# Side-chain swaps in a minibinder against a Novosphingobium head-tail adaptor

The target is a head-tail adaptor from an unclassified Novosphingobium.

Target sequence: MIAGRLTMRAAIERNEATGSDAWNAPAAPVFVSIGEPVACFIWSEKAADLVDGGKNAETETYRALFALAAPIQPRDVITTVKNRAGVEVLPGRIEIMGPIQRKHTHLECNLRRIS

Starting binder: GKNWNVYMGGMTFSFRADDQDALLEALEAVEDIEDEDEERAVFIEALKKRSPDNPIEVLVPAEDN

Structure prediction before any mutation:
Amino acid sequence: MIAGRLTMRAAIERNEATGSDAWNAPAAPVFVSIGEPVACFIWSEKAADLVDGGKNAETETYRALFALAAPIQPRDVITTVKNRAGVEVLPGRIEIMGPIQRKHTHLECNLRRIS
Amino acid sequence: GKNWNVYMGGMTFSFRADDQDALLEALEAVEDIEDEDEERAVFIEALKKRSPDNPIEVLVPAEDN
């Protein structure tokens, strides 16, 4: 197997909650795995020229490349990211943000750490 | 440019880039490499070739003991 640009594997869950409870309130979230880990590559960007008003000292934005066929949707949650050796490389839960941009060879999107 | 943090070959690297082309070029350079140590070495070399004046900082993973 050729190691490509997408050297990471992300385990992804999706909220499958539907409808409302007996009192017509929104149902509690029910996150369910969407299948096999998805090929990706995730990195972070820090802007050094920011911050006021009680934010952290920097703005950190996560971005990802995904395989074109990846079945991701906005609001999906990445629960585990492993490299090719199977080592977890990003802690915590990370939300896939829309829009998901389709490029020629891959999908590209922003991510947000949920914690 | 921006400071970028990228995990590659068991280590996290911090480097400066104006856009993601430096990252994509370095990723292309390691596309066929399966060995983690070789992948890391080639990735770093590709980043240095692209941006020889910018420091590449190796960030040690958080203490796990």
């Amino acid at each position: 197997m050729i190691a490509g640009r997408l050297t990471m594997r992300a385990a992804i869950e999706r909220n499958e909650a539907t409808g409302s409870d007996a009192w017509n309130a929104p149902a509690a979230p029910v996150f369910v795995s969407i299948g096999e880990p998805v090929a990706c590559f995730i990195w972070s960007e820090k802007a050094a020229d920011l911050v006021d008003g009680g934010k952290n000292a920097e703005t950190e934005t996560y971005r990802a490349l995904f395989a074109l066929a990846a079945p991701i949707q906005p609001r999906d949650v990445i629960t585990t990211v492993k490299n090719r050796a199977g080592v977890e490389v990003l802690p915590g839960r990370i939300e896939i943000m829309g829009p998901i941009q389709r490029k020629h060879t891959h999908l590209e999107c922003n991510l947000r750490r949920i914690s | 440019g921006k400071n970028w943090n990228v995990y590659m070959g068991g280590m996290t690297f911090s480097f400066r880039a104006d856009d993601q082309d430096a990252l994509l070029e370095a990723l292309e350079a390691v596309e066929d490499i399966e060995d983690e140590d070789e992948e890391r070495a080639v990735f770093i070399e590709a980043l240095k070739k692209r941006s020889p004046d910018n420091p590449i900082e190796v960030l040690v993973p958080a203490e796990d003991n």

All structures and effects here are computed, not measured, and rest on a prediction model's assessment of the interface.

## Design 1: E36I

Binder E36 sits in the second helix and has no assignable contacts, because the starting binder cannot be placed reliably on the target. With isoleucine, computed binding goes down. The placement remains uncertain, so contacts offer no explanation, and the starting sequence stays.

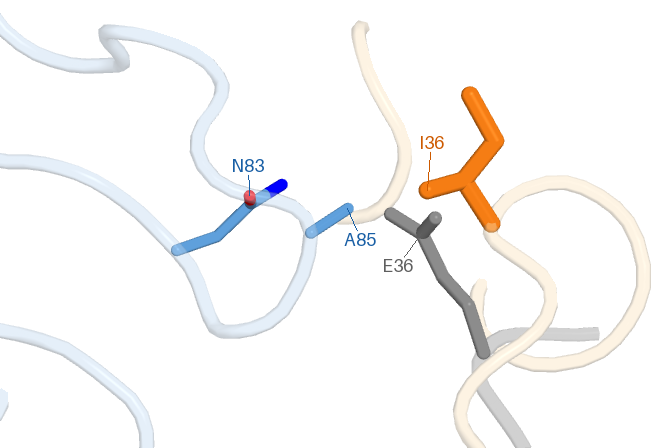
E36I beside target N83 and A85, with the old side chain gray, the new one orange and target residues blue. In every panel, a dashed line is a polar contact in that particular model; the text follows the consensus of the predictions, so the two can differ.

## Design 2: N3L

Binder N3, in the first strand, likewise has no known partner. Leucine is predicted to be roughly neutral and is not kept. The model does now place L3 against target K46, with a hydrogen bond between their backbones, but this brings no clear gain.

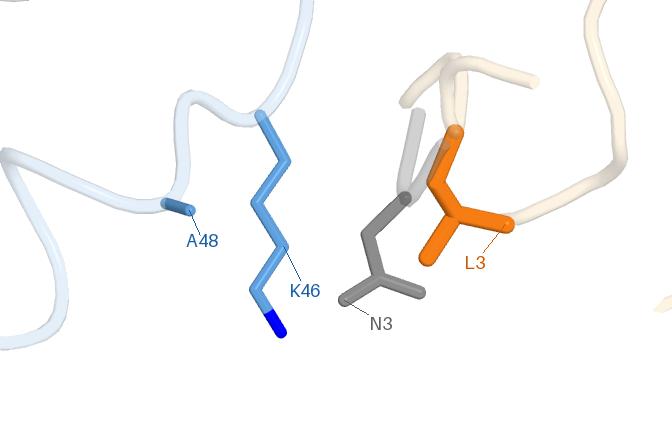
N3L with target K46 and A48.

## Design 3: E39N

This swap removes a negative charge from the binder's second helix, where contacts are still undefined. The design scores below the start and is dropped. Its binding mode is too uncertain to show why.

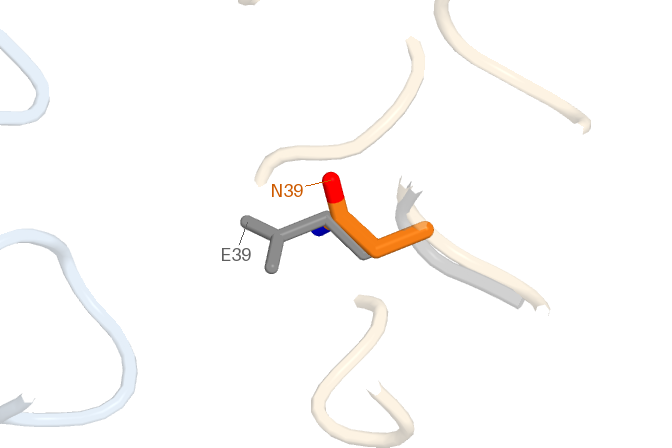
E39N, with the old binder laid onto the new pose and no target residue near enough to draw.

## Design 4: W4F

Binder W4 is a bulky first-strand residue with no established contact. Phenylalanine outperforms it in silico, making this the best design so far. The binder now has a defined position, with F4 against target W43 and E45. The smaller ring may fit there more easily, letting the binder strand pair with the target's strand at S44 and K46.

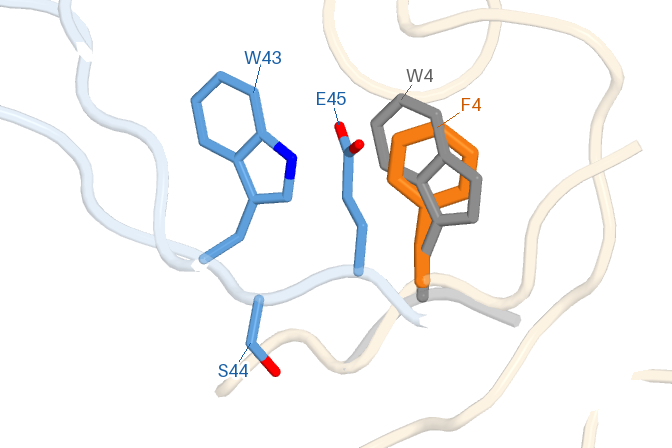
W4F with target W43, S44 and E45.

## Design 5: N3L + N5T

Binder N3 and N5 make backbone hydrogen bonds to target K46 and S44, respectively, and N5 also has a side-chain hydrogen bond with S44. Computed binding goes up, and both swaps are carried forward.

The backbone pairing survives, while T5 lacks the extra bond to S44. L3 adds packing against K46, plausibly along the lysine's hydrocarbon stem. That could account for the gain, but the two swaps are not separated here.

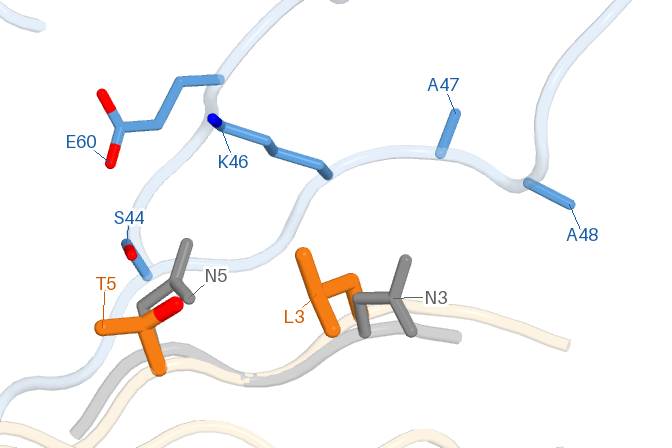
N3L + N5T with target S44, K46, A47, A48 and E60.

## Design 6: L3N + F4W

These swaps restore two starting residues. Binder L3 lies against target K46 and bonds to its backbone, while F4 rests on target W43 and E45. The predicted effect is strongly negative, so L3 and F4 stay.

The binder loses its defined position. This fits the earlier benefit of W4F alone, although losing the leucine may contribute.

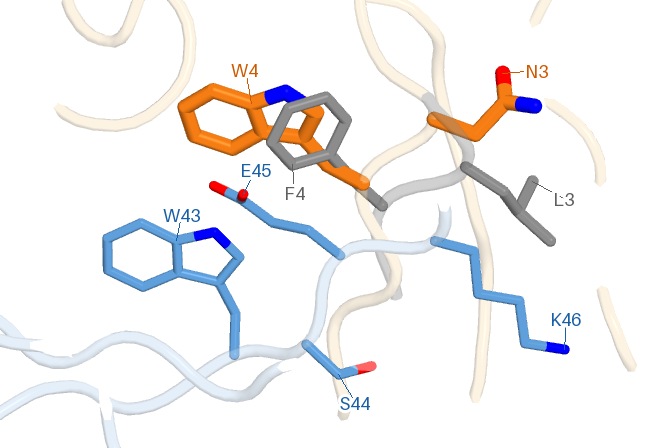
L3N + F4W with target W43, S44, E45 and K46.

## Design 7: G1W + L27Y

Binder G1 makes a backbone hydrogen bond with target A48, and L27, in the first helix, packs against target R5 and F41. The pair scores far below the best design so far and is discarded.

No reliable binding mode remains. Tyrosine may crowd the space between R5 and F41, or tryptophan may disturb the end of the paired strand.

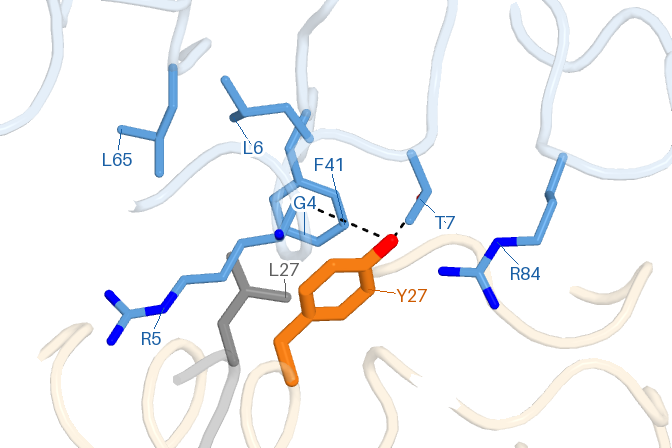
L27Y amid target G4, R5, L6, T7, F41, L65 and R84.

## Design 8: Y7P + V60P

Binder Y7, in the first strand, touches target N83 and V89. Binder V60 is in a loop with no lasting target contact. The double swap is predicted to be beneficial and is adopted.

P7 keeps V89 and trades N83 for target M8, while binder V6 gains packing on target W43. The compact ring may let the strand settle closer to this nonpolar surface. P60 makes no steady contact, but an effect on the binder's own fold cannot be excluded.

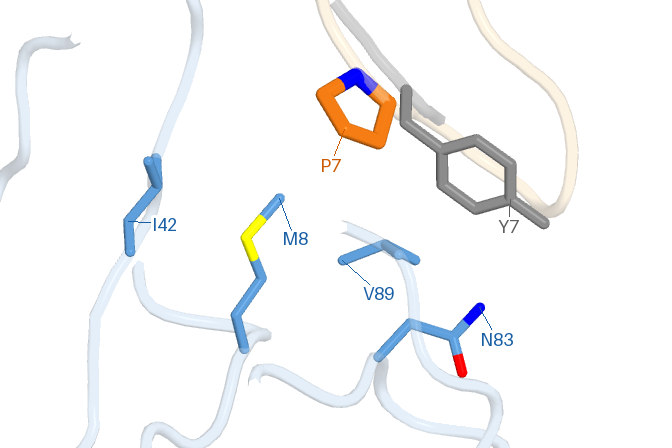
Y7P with target M8, I42, N83 and V89.

## Design 9: K2E + E39D

Binder K2 forms a salt bridge with target E45, and binder E39 forms one with target R84. Computed binding goes down sharply, and neither swap is kept.

E2 puts a negative charge beside E45, and the shorter D39 no longer holds R84. Elsewhere, binder P7 loses target V89, and binder Q20 loses its hydrogen bond to target R63. Charge repulsion and insufficient reach are both plausible causes.

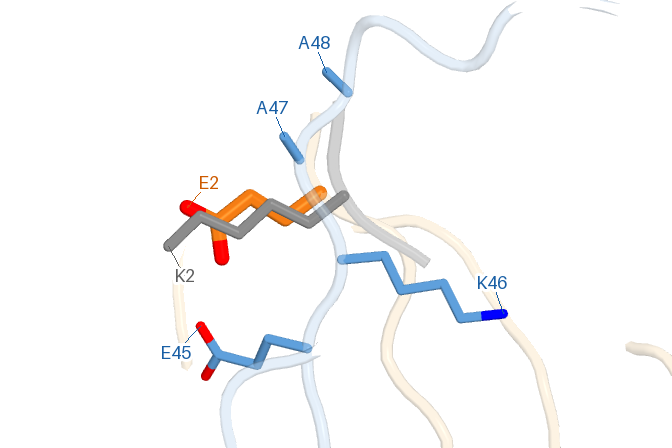
K2E with target E45, K46, A47 and A48.

## Design 10: Q20R

Binder Q20, in the first helix, lies against target W43 and hydrogen-bonds to target R63 and E108. Arginine underperforms in silico, so glutamine stays.

R20 still touches W43 and makes a salt bridge with E108, but it also approaches the positive charges of target R63 and K103. Binder V6 loses its packing on W43. This mixed-charge patch seems to suit a neutral amide, which can both donate and accept hydrogen bonds.

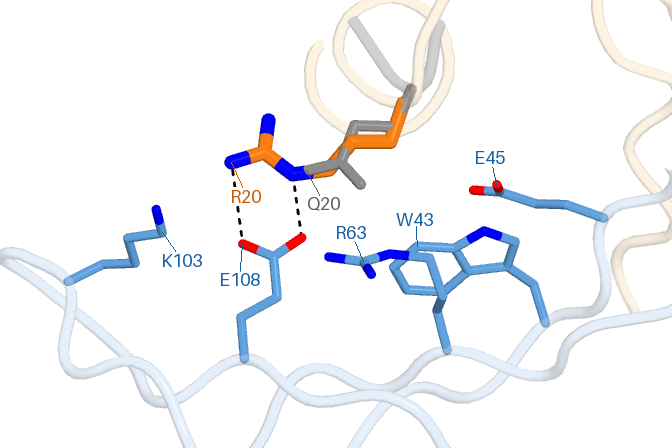
Q20R with target W43, E45, R63, K103 and E108.

## Design 11: T5N + N65Q

Binder T5 pairs with target S44 through the backbone, while binder N65, at the chain's end, has no persistent target contact. The design scores above the best so far and replaces it.

The restored N5 keeps the backbone bond, Q65 finds no steady partner, and binder P7 gains contact with target W43. The strand may sit a little differently, but neither swap can be credited alone. The result also casts doubt on threonine's share of the gain from N3L + N5T.

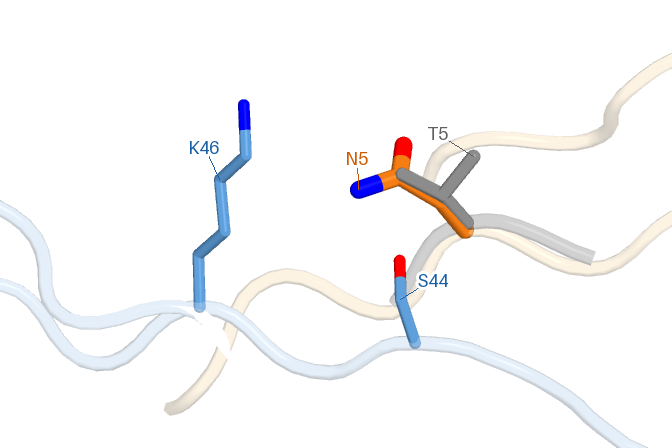
T5N with target S44 and K46.

## Design 12: K2R + L24F

Binder K2 both packs against target E45 and forms a salt bridge with it. Binder L24, in the first helix, touches target L65. The predicted effect is negative, and the pair is set aside.

R2 keeps the salt bridge but loses the packing, while F24 reaches target W43 as well as L65. The ring's added contact may come with crowding, or arginine may fit less well than lysine.

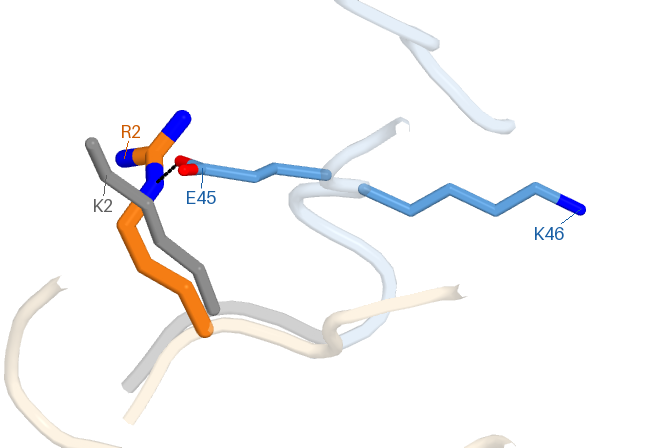
K2R with target E45 and K46.

## Design 13: I33Q + E39Y

Both binder residues engage target R84: I33 through a backbone hydrogen bond from a loop, and E39 through its salt bridge. Together the swaps are predicted to be strongly deleterious and are dropped.

Q33 retains the backbone bond. Y39 hydrogen-bonds to target T7 and packs against T7 and R84, but cannot supply the charge pair. Binder P7 also loses target W43. The missing salt bridge is a likely cost, though replacing the nonpolar I33 could unsettle the binder itself.

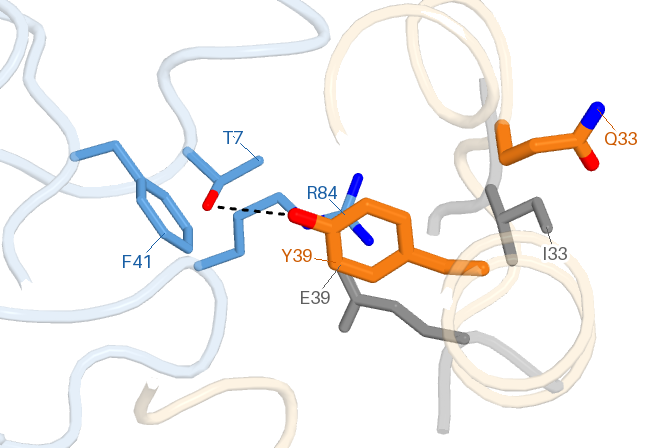
I33Q + E39Y with target T7, F41 and R84.

## Design 14: L27I + E31P

Binder L27 rests on target R5 and F41. In the following loop, binder E31 forms a salt bridge with R5, hydrogen-bonds to the backbone of target M1, and packs against M1 and G4. This design underperforms by a wide margin in silico and is not kept.

I27 preserves the leucine's contacts and adds target I2, but P31 only grazes R5. Binder V6 and P7 lose target W43, and binder E28 loses R5. A new salt bridge from binder D32 to target R84 evidently does not compensate. Losing the glutamate's network is the likelier cause, though it is not isolated.

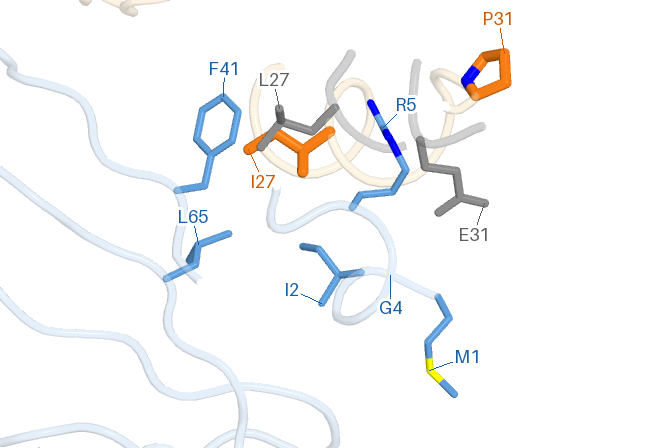
L27I + E31P with target M1, I2, G4, R5, F41 and L65.

## Design 15: F13L

Binder F13 lies in the second strand and has no steady contact with the target. Computed binding goes up with leucine, and the swap is kept. L13 makes no lasting target contact either, so the contacts do not explain the gain. An effect on the binder's internal packing is possible.

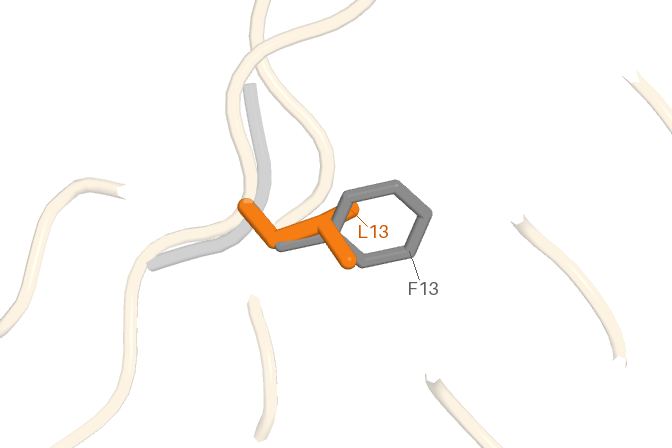
F13L, with no target residue near enough to draw.

## Design 16: L24V

This swap shortens binder L24, which packs against target L65. Valine scores below leucine and is not adopted. V24 has no steady target contact, suggesting that it is too short to reach L65.

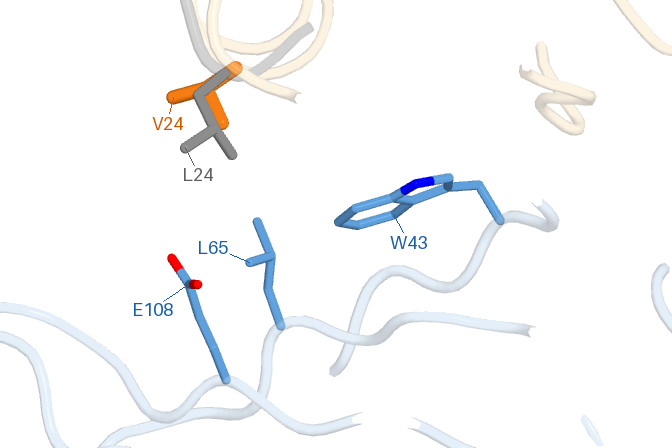
L24V with target W43, L65 and E108.

## What the predictions favor

The best design overall is design 15, which carries N3L, W4F, Y7P, F13L, V60P and N65Q. It scores far above the start in silico, and its interface is modelled with confidence.

Final binder: GKLFNVPMGGMTLSFRADDQDALLEALEAVEDIEDEDEERAVFIEALKKRSPDNPIEVLPPAEDQ

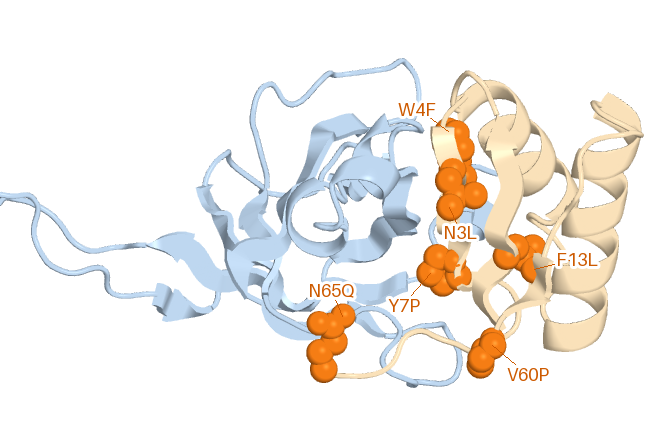
The final complex, with the target pale blue, the binder pale orange and side chains that differ from the start as orange spheres.

The predictions favor a binder strand that pairs with the target's, through backbone bonds from binder L3 to target K46 and from binder N5 to target S44. Nonpolar side chains cover the neighboring surface: binder F4, V6, P7 and L23 meet target W43, and binder V6, M8 and L27 meet target F41. Phenylalanine is preferred to tryptophan at position 4, and leucine to valine at position 24, opposite target L65. Leucine at 3 and proline at 7 are supported only in combination with other swaps.

Around this core, the favored design has a neutral amide at 20 between target R63 and E108, a lysine at 2 for target E45, and glutamates at 31 and 39 for target R5 and R84. The evidence for these salt bridges comes mostly from paired swaps.

The predictions argue against placing like charges near target E45 or R63, shortening side chains that must reach a partner, and giving up either glutamate. Larger aromatics at binder positions 1, 24, 27 and 39 appear only in designs with lower computed binding, even where they add contacts.